# Designing a minibinder against ribosomal protein bS6

A tyrosine on a loop marks one edge of this site on bS6, a small ribosomal subunit protein from Buchnera aphidicola subsp. Baizongia pistaciae. Beside it lies a sheet carrying both hydrophobic and charged side chains. The binder is a helical miniprotein of 86 residues. All structures here are modeled, so every effect on binding is a prediction rather than a measurement.

Target sequence: MRHYEIILLIHPDCSEKLPIMIEKFKKLVIGYKGRIHRLEDWGRRQLAYSINKLHKAHYFLMNIEVPSNCIQDLSNTFRYDDLVIRNIIMHVKKSVTEISPMLKSKEDKLDKKDRVVVS

Starting binder: NEFREKILSNIEYLRKRLEKGDSDVFFDIAVLAQYILPMGDSVSEDEYNDYLENLKEIIEAALKSKDATEEQREELKKVLKVIENQ

Predicted starting complex, target first:
Amino acid sequence: MRHYEIILLIHPDCSEKLPIMIEKFKKLVIGYKGRIHRLEDWGRRQLAYSINKLHKAHYFLMNIEVPSNCIQDLSNTFRYDDLVIRNIIMHVKKSVTEISPMLKSKEDKLDKKDRVVVS
Amino acid sequence: NEFREKILSNIEYLRKRLEKGDSDVFFDIAVLAQYILPMGDSVSEDEYNDYLENLKEIIEAALKSKDATEEQREELKKVLKVIENQ
């Protein structure tokens, strides 16, 4: 069992299919007796630069714990899914469970104020 | 902080793959950049600059490799221009 961080860039016009896609990925992980430690849906966001003439993508992040043969199946699943524009799978020493800064800003009242920042 | 350490270790993971001649690393570097670059409003200026410096270094190293395809090279050049305009 190893820990992996996965980042997916998904076609921006396919948000209605996203729950089905994510359930497929989760079932694959569970089928290998793996665990999902973190799952973040960043929504549709502006790309920093265009990919295949697309200017937005749906960002999705996972931290999982799976055997290495599960990673091969996940990689193939991402590669052959037409809606996955890009993906990365990174082997990490441990899964991060802390919510990404991209999601904290709306729920954290004390963000910039505690840093003594003049507005 | 733990998030900053994670981001920097993700970059180092890709740097090690690049040094080993992993021909699949070039788009992976670009994807990590797409993940990091929107963070400018969500992390401190010091954290963000640290990320940008590390990204620039790995992208410049990747662009020196003969193993990248033209498509991969073109995408990495786009990333580099975005970083330099920060």

Each step applies mutations to the current lead, the best binder so far.

## Helix 2, between the target's loop and sheet

Step 1 combines F3N, A30M and Q34Y. Binder F3 rests on target S100 and P101, and the A30 backbone hydrogen-bonds to that loop tyrosine, Y49. Binder Q34 sits against target L9 and L47 and hydrogen-bonds to the loop backbone at A48 and Y49. Predicted binding is greatly reduced, and no reliable pose emerges. A ring may not fit where the glutamine does, though the other mutations could contribute.

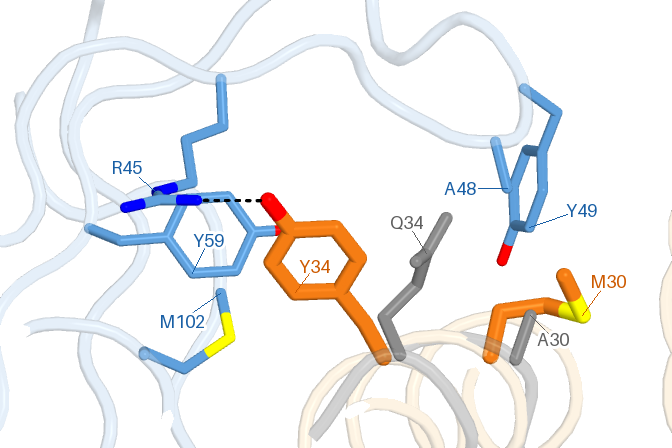
Q34Y and A30M near target A48, Y49 and Y59, with the old binder overlaid on the new pose, old side chains gray, new ones orange and target residues blue. These views use one predicted model apiece and draw its polar contacts as dashes; the text goes by what most predictions agree on, which may be fewer bonds.

Step 2 tries Y13K, L32Q and Y35W. Binder Y13 and L32 touch target M90, while Y35 lies on target I7, W42 and L61. The result is a predicted loss. W35 keeps the same partners, K13 bonds to the target H91 backbone, and Q32 meets target I88. Placing polar groups over the hydrophobic sheet may be the cost.

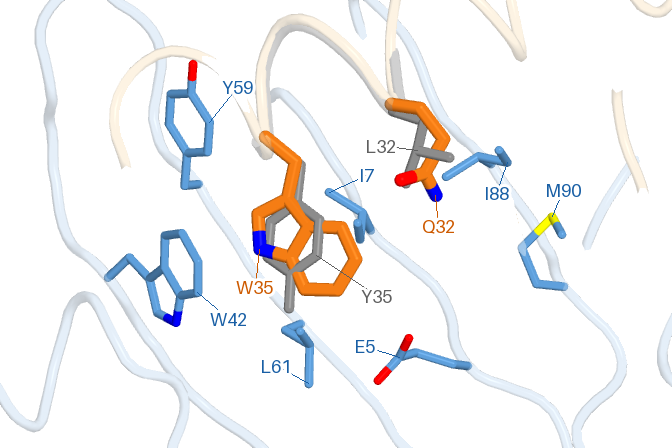
Y35W and L32Q with target I7, W42, L61, I88 and M90.

Step 3 brings K6Y, A30Y and Q34W. Binder K6 forms a salt bridge with target E5, while A30 and Q34 hold the target loop. This set is predicted to diminish binding sharply. The binder cannot be placed with confidence, again suggesting little room for bulk beside the loop.

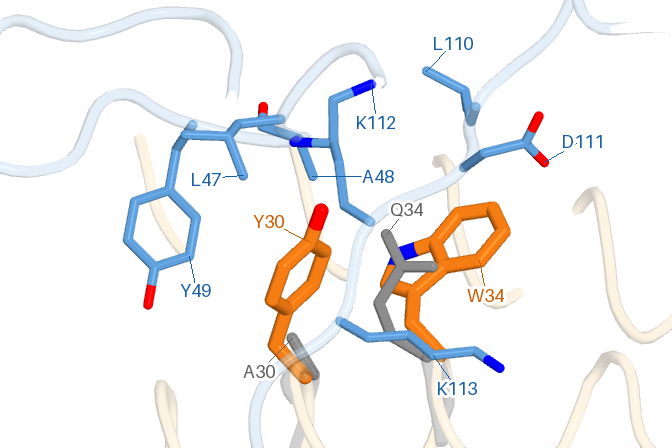
Q34W and A30Y near target L47, A48 and Y49, with the old binder overlaid on the new pose.

Step 4 makes Y13E, V31M, S42F and Y48F. Binder Y13 touches target M90 and H91, V31 covers target I7 and R86 through I88, and S42 meets target P101 and M102. Binder Y48 has no steady partner. Predicted binding is essentially unchanged. M31 extends to target L9 and F42 to target S105, but E13 only grazes target H91, so added and lost packing may cancel.

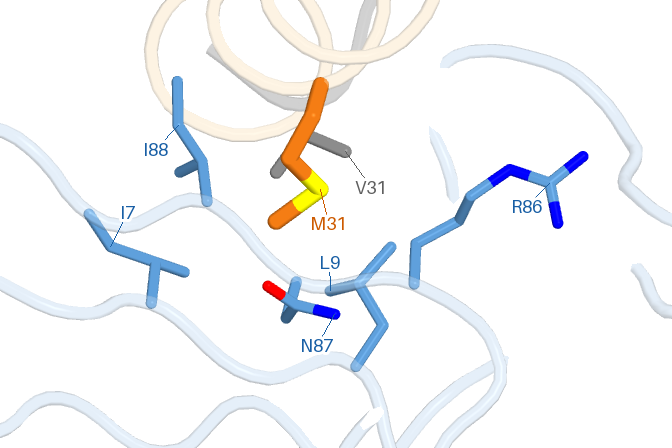
V31M among target I7, L9, R86, N87 and I88.

## Helix 4 and the loop after helix 2

Step 5 introduces S9G, E70K and V79A. Of these, only V79 steadily contacts the target, at Y49. Predicted binding is improved, and this design replaces the start as the current lead. A79 still touches target Y49, binder Q34 reaches target I51, and binder E75 loses its hydrogen bond to the tyrosine. A smaller side chain may let the target loop settle better, although V79A is not tested alone.

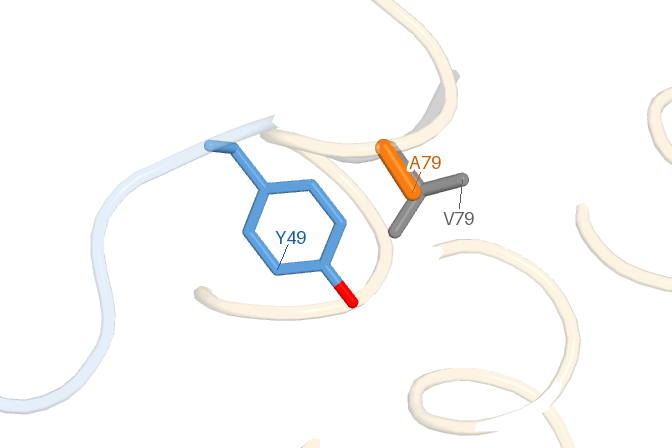
V79A beside target Y49.

Step 6 tests V31M, I36V and S42H. Binder V31 sits on target I7, R86 and I88, S42 touches target P101 and M102, and I36 has no lasting contact. There is no clear predicted gain or loss. M31 trades target R86 for L9, and H42 hydrogen-bonds to target S105. Losing the salt bridge from binder E71 to target R86 may offset any benefit.

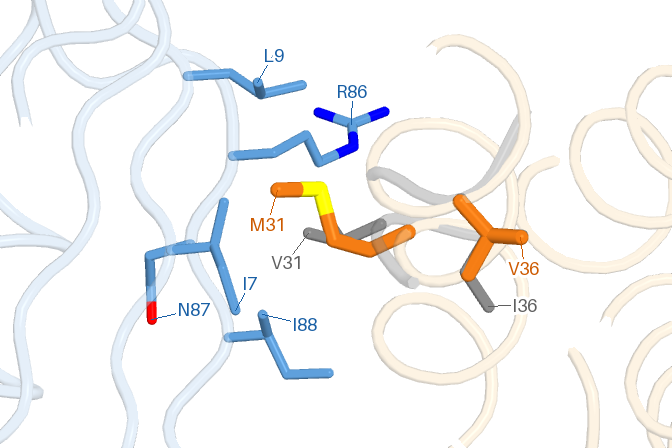
V31M and I36V with target I7, L9, R86 and I88.

Step 7 groups D24F, S42H and D67L. Neither aspartate steadily engages the target, while S42 lies against its P101 and M102. Predicted binding stays about the same. H42 bonds to the target P101 backbone and F24 brushes target R79, but binder F3 leaves target S100 and P101, perhaps an even exchange at the rim.

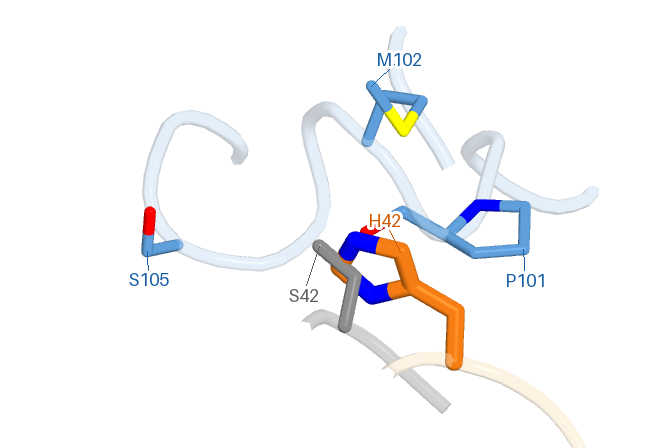
S42H beside target P101, M102 and S105.

## The central helix and its flanking salt bridges

Step 8 combines F27Y, V31W and Y35H. Binder F27 leans on target R86, V31 and Y35 share target I7, and Y35 also hydrogen-bonds to target E5. A large predicted loss follows, with no dependable pose. Tryptophan may overfill the space above the sheet, while histidine offers less hydrophobic surface than tyrosine.

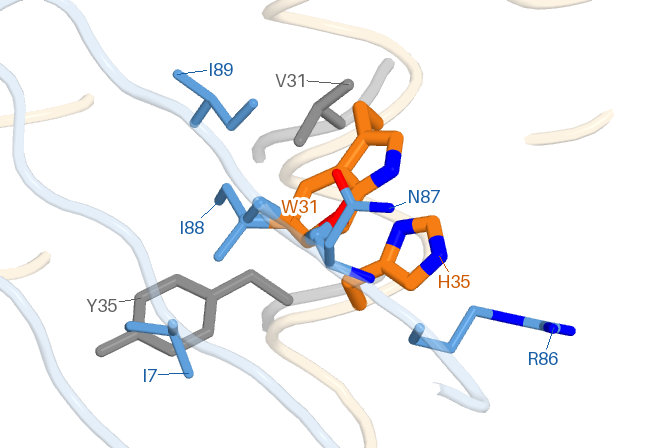
V31W and Y35H near target I7, R86 and I88, with the old binder overlaid on the new pose.

Step 9 makes Q34L, Y35W and E75D. Binder Q34 bonds to the target loop backbone, Y35 covers target I7, W42 and L61, and E75 pairs with target R86. Predicted binding is reduced. D75 keeps the salt bridge, and W35 reaches target M90 as binder V31 loses target I7. L34 still fits against the loop but cannot make the amide's hydrogen bonds, a likely part of the cost.

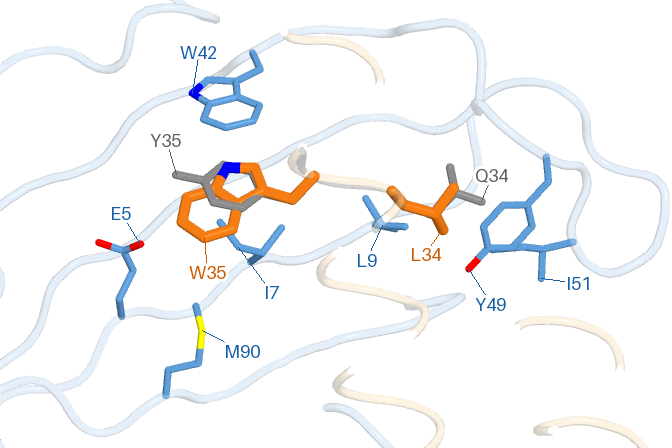
Q34L and Y35W with target I7, L9, W42, Y49 and M90.

Step 10 tries N1H, Y13N, Q34N and E75Y. Binder N1 has no steady partner, Y13 touches target M90, Q34 spans target L9 and the loop, and E75 meets target Y49 and R86. These mutations are predicted to diminish binding greatly. N34 retains the loop hydrogen bonds but no longer reaches target L9 or I51. Y75 bonds to target N52, while both binder positions 71 and 75 lose their salt bridges to target R86. Shorter reach and lost charge pairing may both matter.

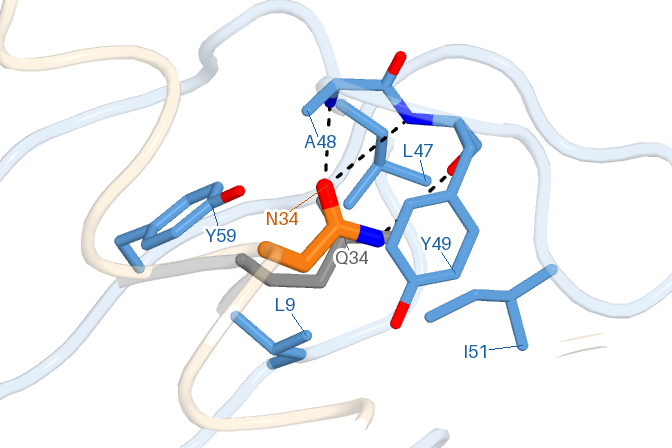
Q34N with target L9, L47, A48, Y49, I51 and Y59.

Step 11 applies K6F, S42L and E75W. Binder K6 and E75 pair with target E5 and R86, respectively, and S42 touches target P101 and M102. The predicted loss is large. L42 keeps its partners, and the new rings lie against target E5 and R86. Packing is probably a poor substitute for an opposite charge here.

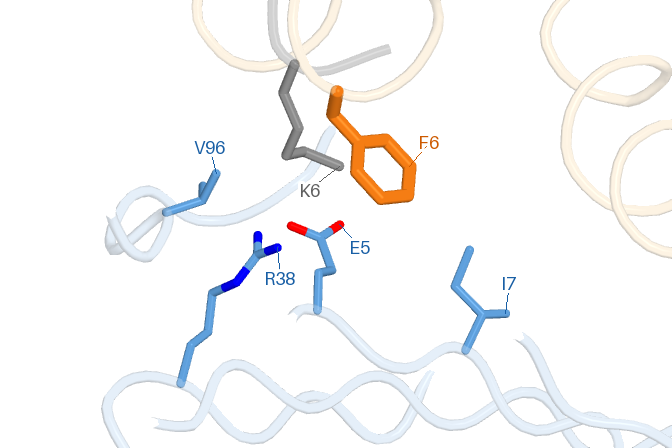
K6F with target E5, I7, R38 and V96.

Step 12 brings together D24F, V31M and P38V. Binder D24 lacks a steady contact, V31 rests on target I7, R86 and I88, and P38 grazes target Y59. The combination is predicted to boost binding and becomes the current lead. The pose shifts, with F24 on target R79, M31 reaching target L9 and N87, and V38 against target Y59. D24F and V31M each appear in earlier neutral steps, so the benefit may come from replacing a proline within helix 2, or from the mutations acting together.

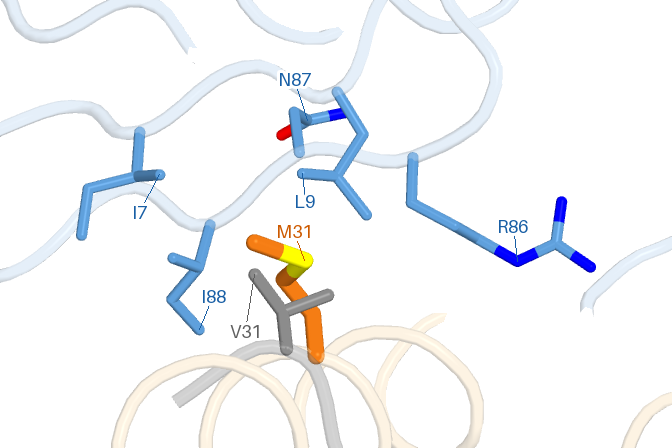
V31M with target I7, L9, N87 and I88.

## Helix 1 and the rim of the site

Step 13 tests N10F, K78S and A79V. Binder N10 touches target M90 and bonds to its H91 backbone, K78 hydrogen-bonds to target S50, and A79 meets target Y49. Predicted binding is reduced. F10 lies on target I89 and M90, but neither it nor S78 keeps those hydrogen bonds. Binder Q34 also loses its bond to the target Y49 backbone, suggesting a less well seated loop.

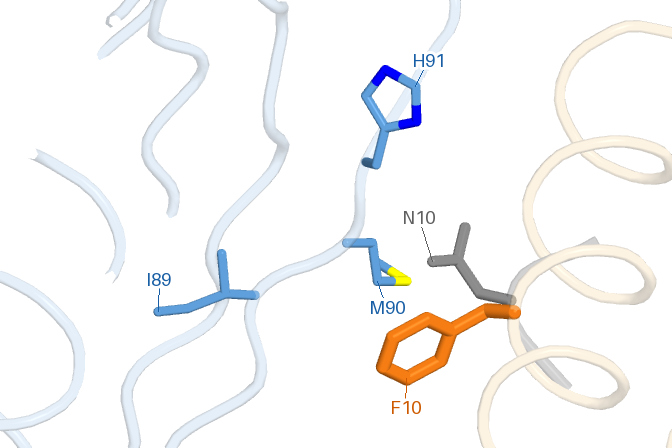
N10F beside target I89, M90 and H91.

Step 14 makes S42V, E71D and A79I. Binder S42 now only brushes target P101 and M102, E71 pairs with target R86, and A79 touches target Y49. The outcome is a large predicted loss. V42 packs more fully and I79 stays on the tyrosine, but D71 loses the salt bridge. Aspartate is probably too short, and isoleucine may crowd the target loop.

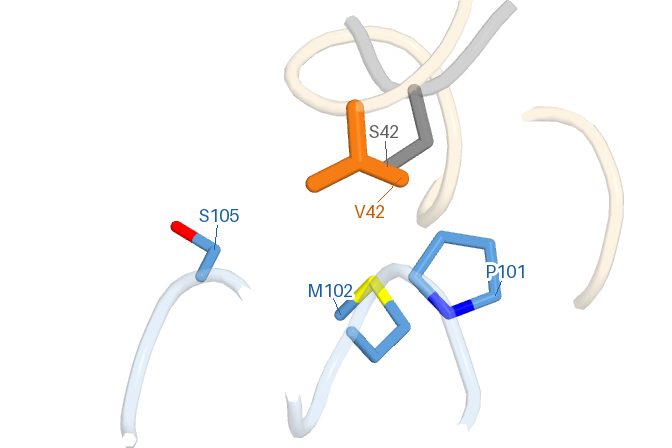
S42V near target P101, M102 and S105.

Step 15 combines F3T, N10T, Y13D and F24D. Binder F3 has no steady contact in this pose, N10 engages target M90 and H91, Y13 touches target H91, and F24 lies on target R79. Predicted binding is about unchanged. T10 keeps target M90, D13 disengages, and D24 forms a salt bridge with target R79. These aromatics seem dispensable, unless the new charge pair compensates for them.

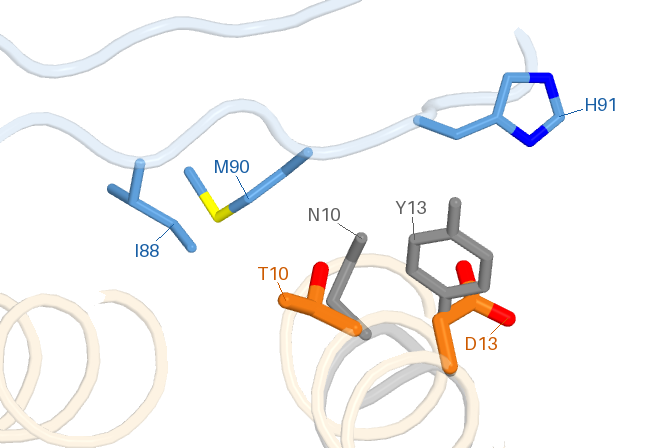
N10T and Y13D near target I88, M90 and H91.

Step 16 tries N10D, V38G and A79V. The old residues contact the target at M90 and H91, at Y59, and at Y49, respectively. Predicted binding is sharply reduced. D10 sits near the like-charged target E5, G38 only skims target M102, and V79 remains on the tyrosine. Charge repulsion, a more flexible helix 2 and added bulk at binder position 79 could all contribute.

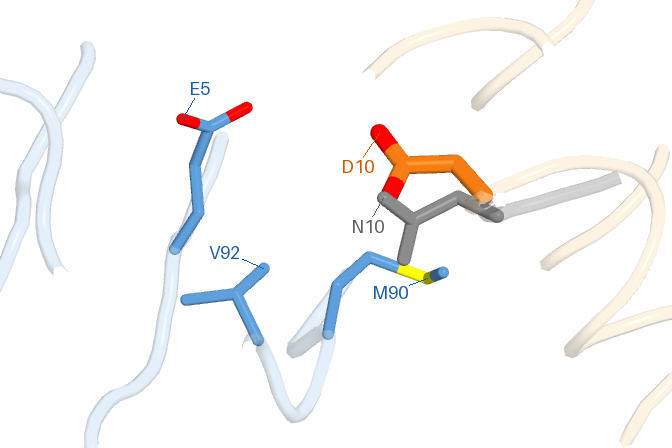
N10D near target E5, M90 and V92, with the old binder overlaid on the new pose.

Step 17 introduces L8M, N10T, S42H and E53S. Binder L8 and E53 have no steady partners, N10 engages target M90 and H91, and S42 lightly touches target P101 and M102. A slight predicted gain makes this the current lead. H42 packs against that proline and methionine, T10 stays on target M90, and binder Y35 regains its hydrogen bond to target E5. Fuller packing may help, but S42H and N10T also occur in neutral steps, so the cause is uncertain.

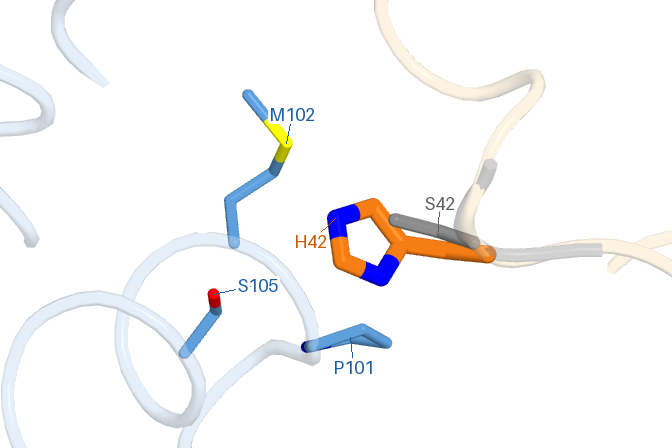
S42H with target P101, M102 and S105.

## The interface as a whole

The step 17 design is the best overall, with predicted binding greatly improved over the start. It carries S9G, E70K and V79A from step 5, D24F, V31M and P38V from step 12, and L8M, N10T, S42H and E53S from step 17.

Final binder: NEFREKIMGTIEYLRKRLEKGDSFVFFDIAMLAQYILVMGDHVSEDEYNDYLSNLKEIIEAALKSKDATKEQREELKKALKVIENQ

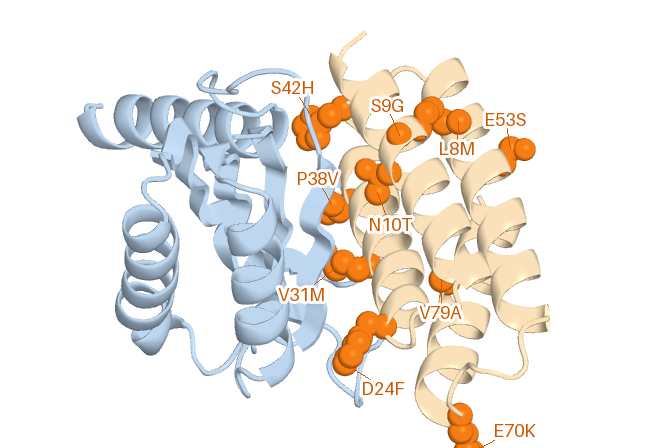
The final complex, with the target pale blue, the binder pale orange and side chains that differ from the start as orange spheres.

Because mutations always come in groups, preferences at single positions are inferences. The predictions favor a binder whose helix 2 carries the interface: glutamine at 34 to bond to the target loop backbone, valine or methionine at 31 over target I7 and I88, and tyrosine at 35 against target I7 and W42. Valine at 38 and histidine at 42 suit the edge near target M102.

Around this core, the predictions favor complementary charges, with binder K6 facing target E5 and binder E71 and E75 reaching target R86. Beside target Y49, they favor alanine at binder positions 30 and 79, with K78 bonding to target S50. They disfavor large rings at binder positions 30, 31 and 34, aromatics in place of the salt bridges, a shortened acid at 71, an acid at 10 and glycine at 38.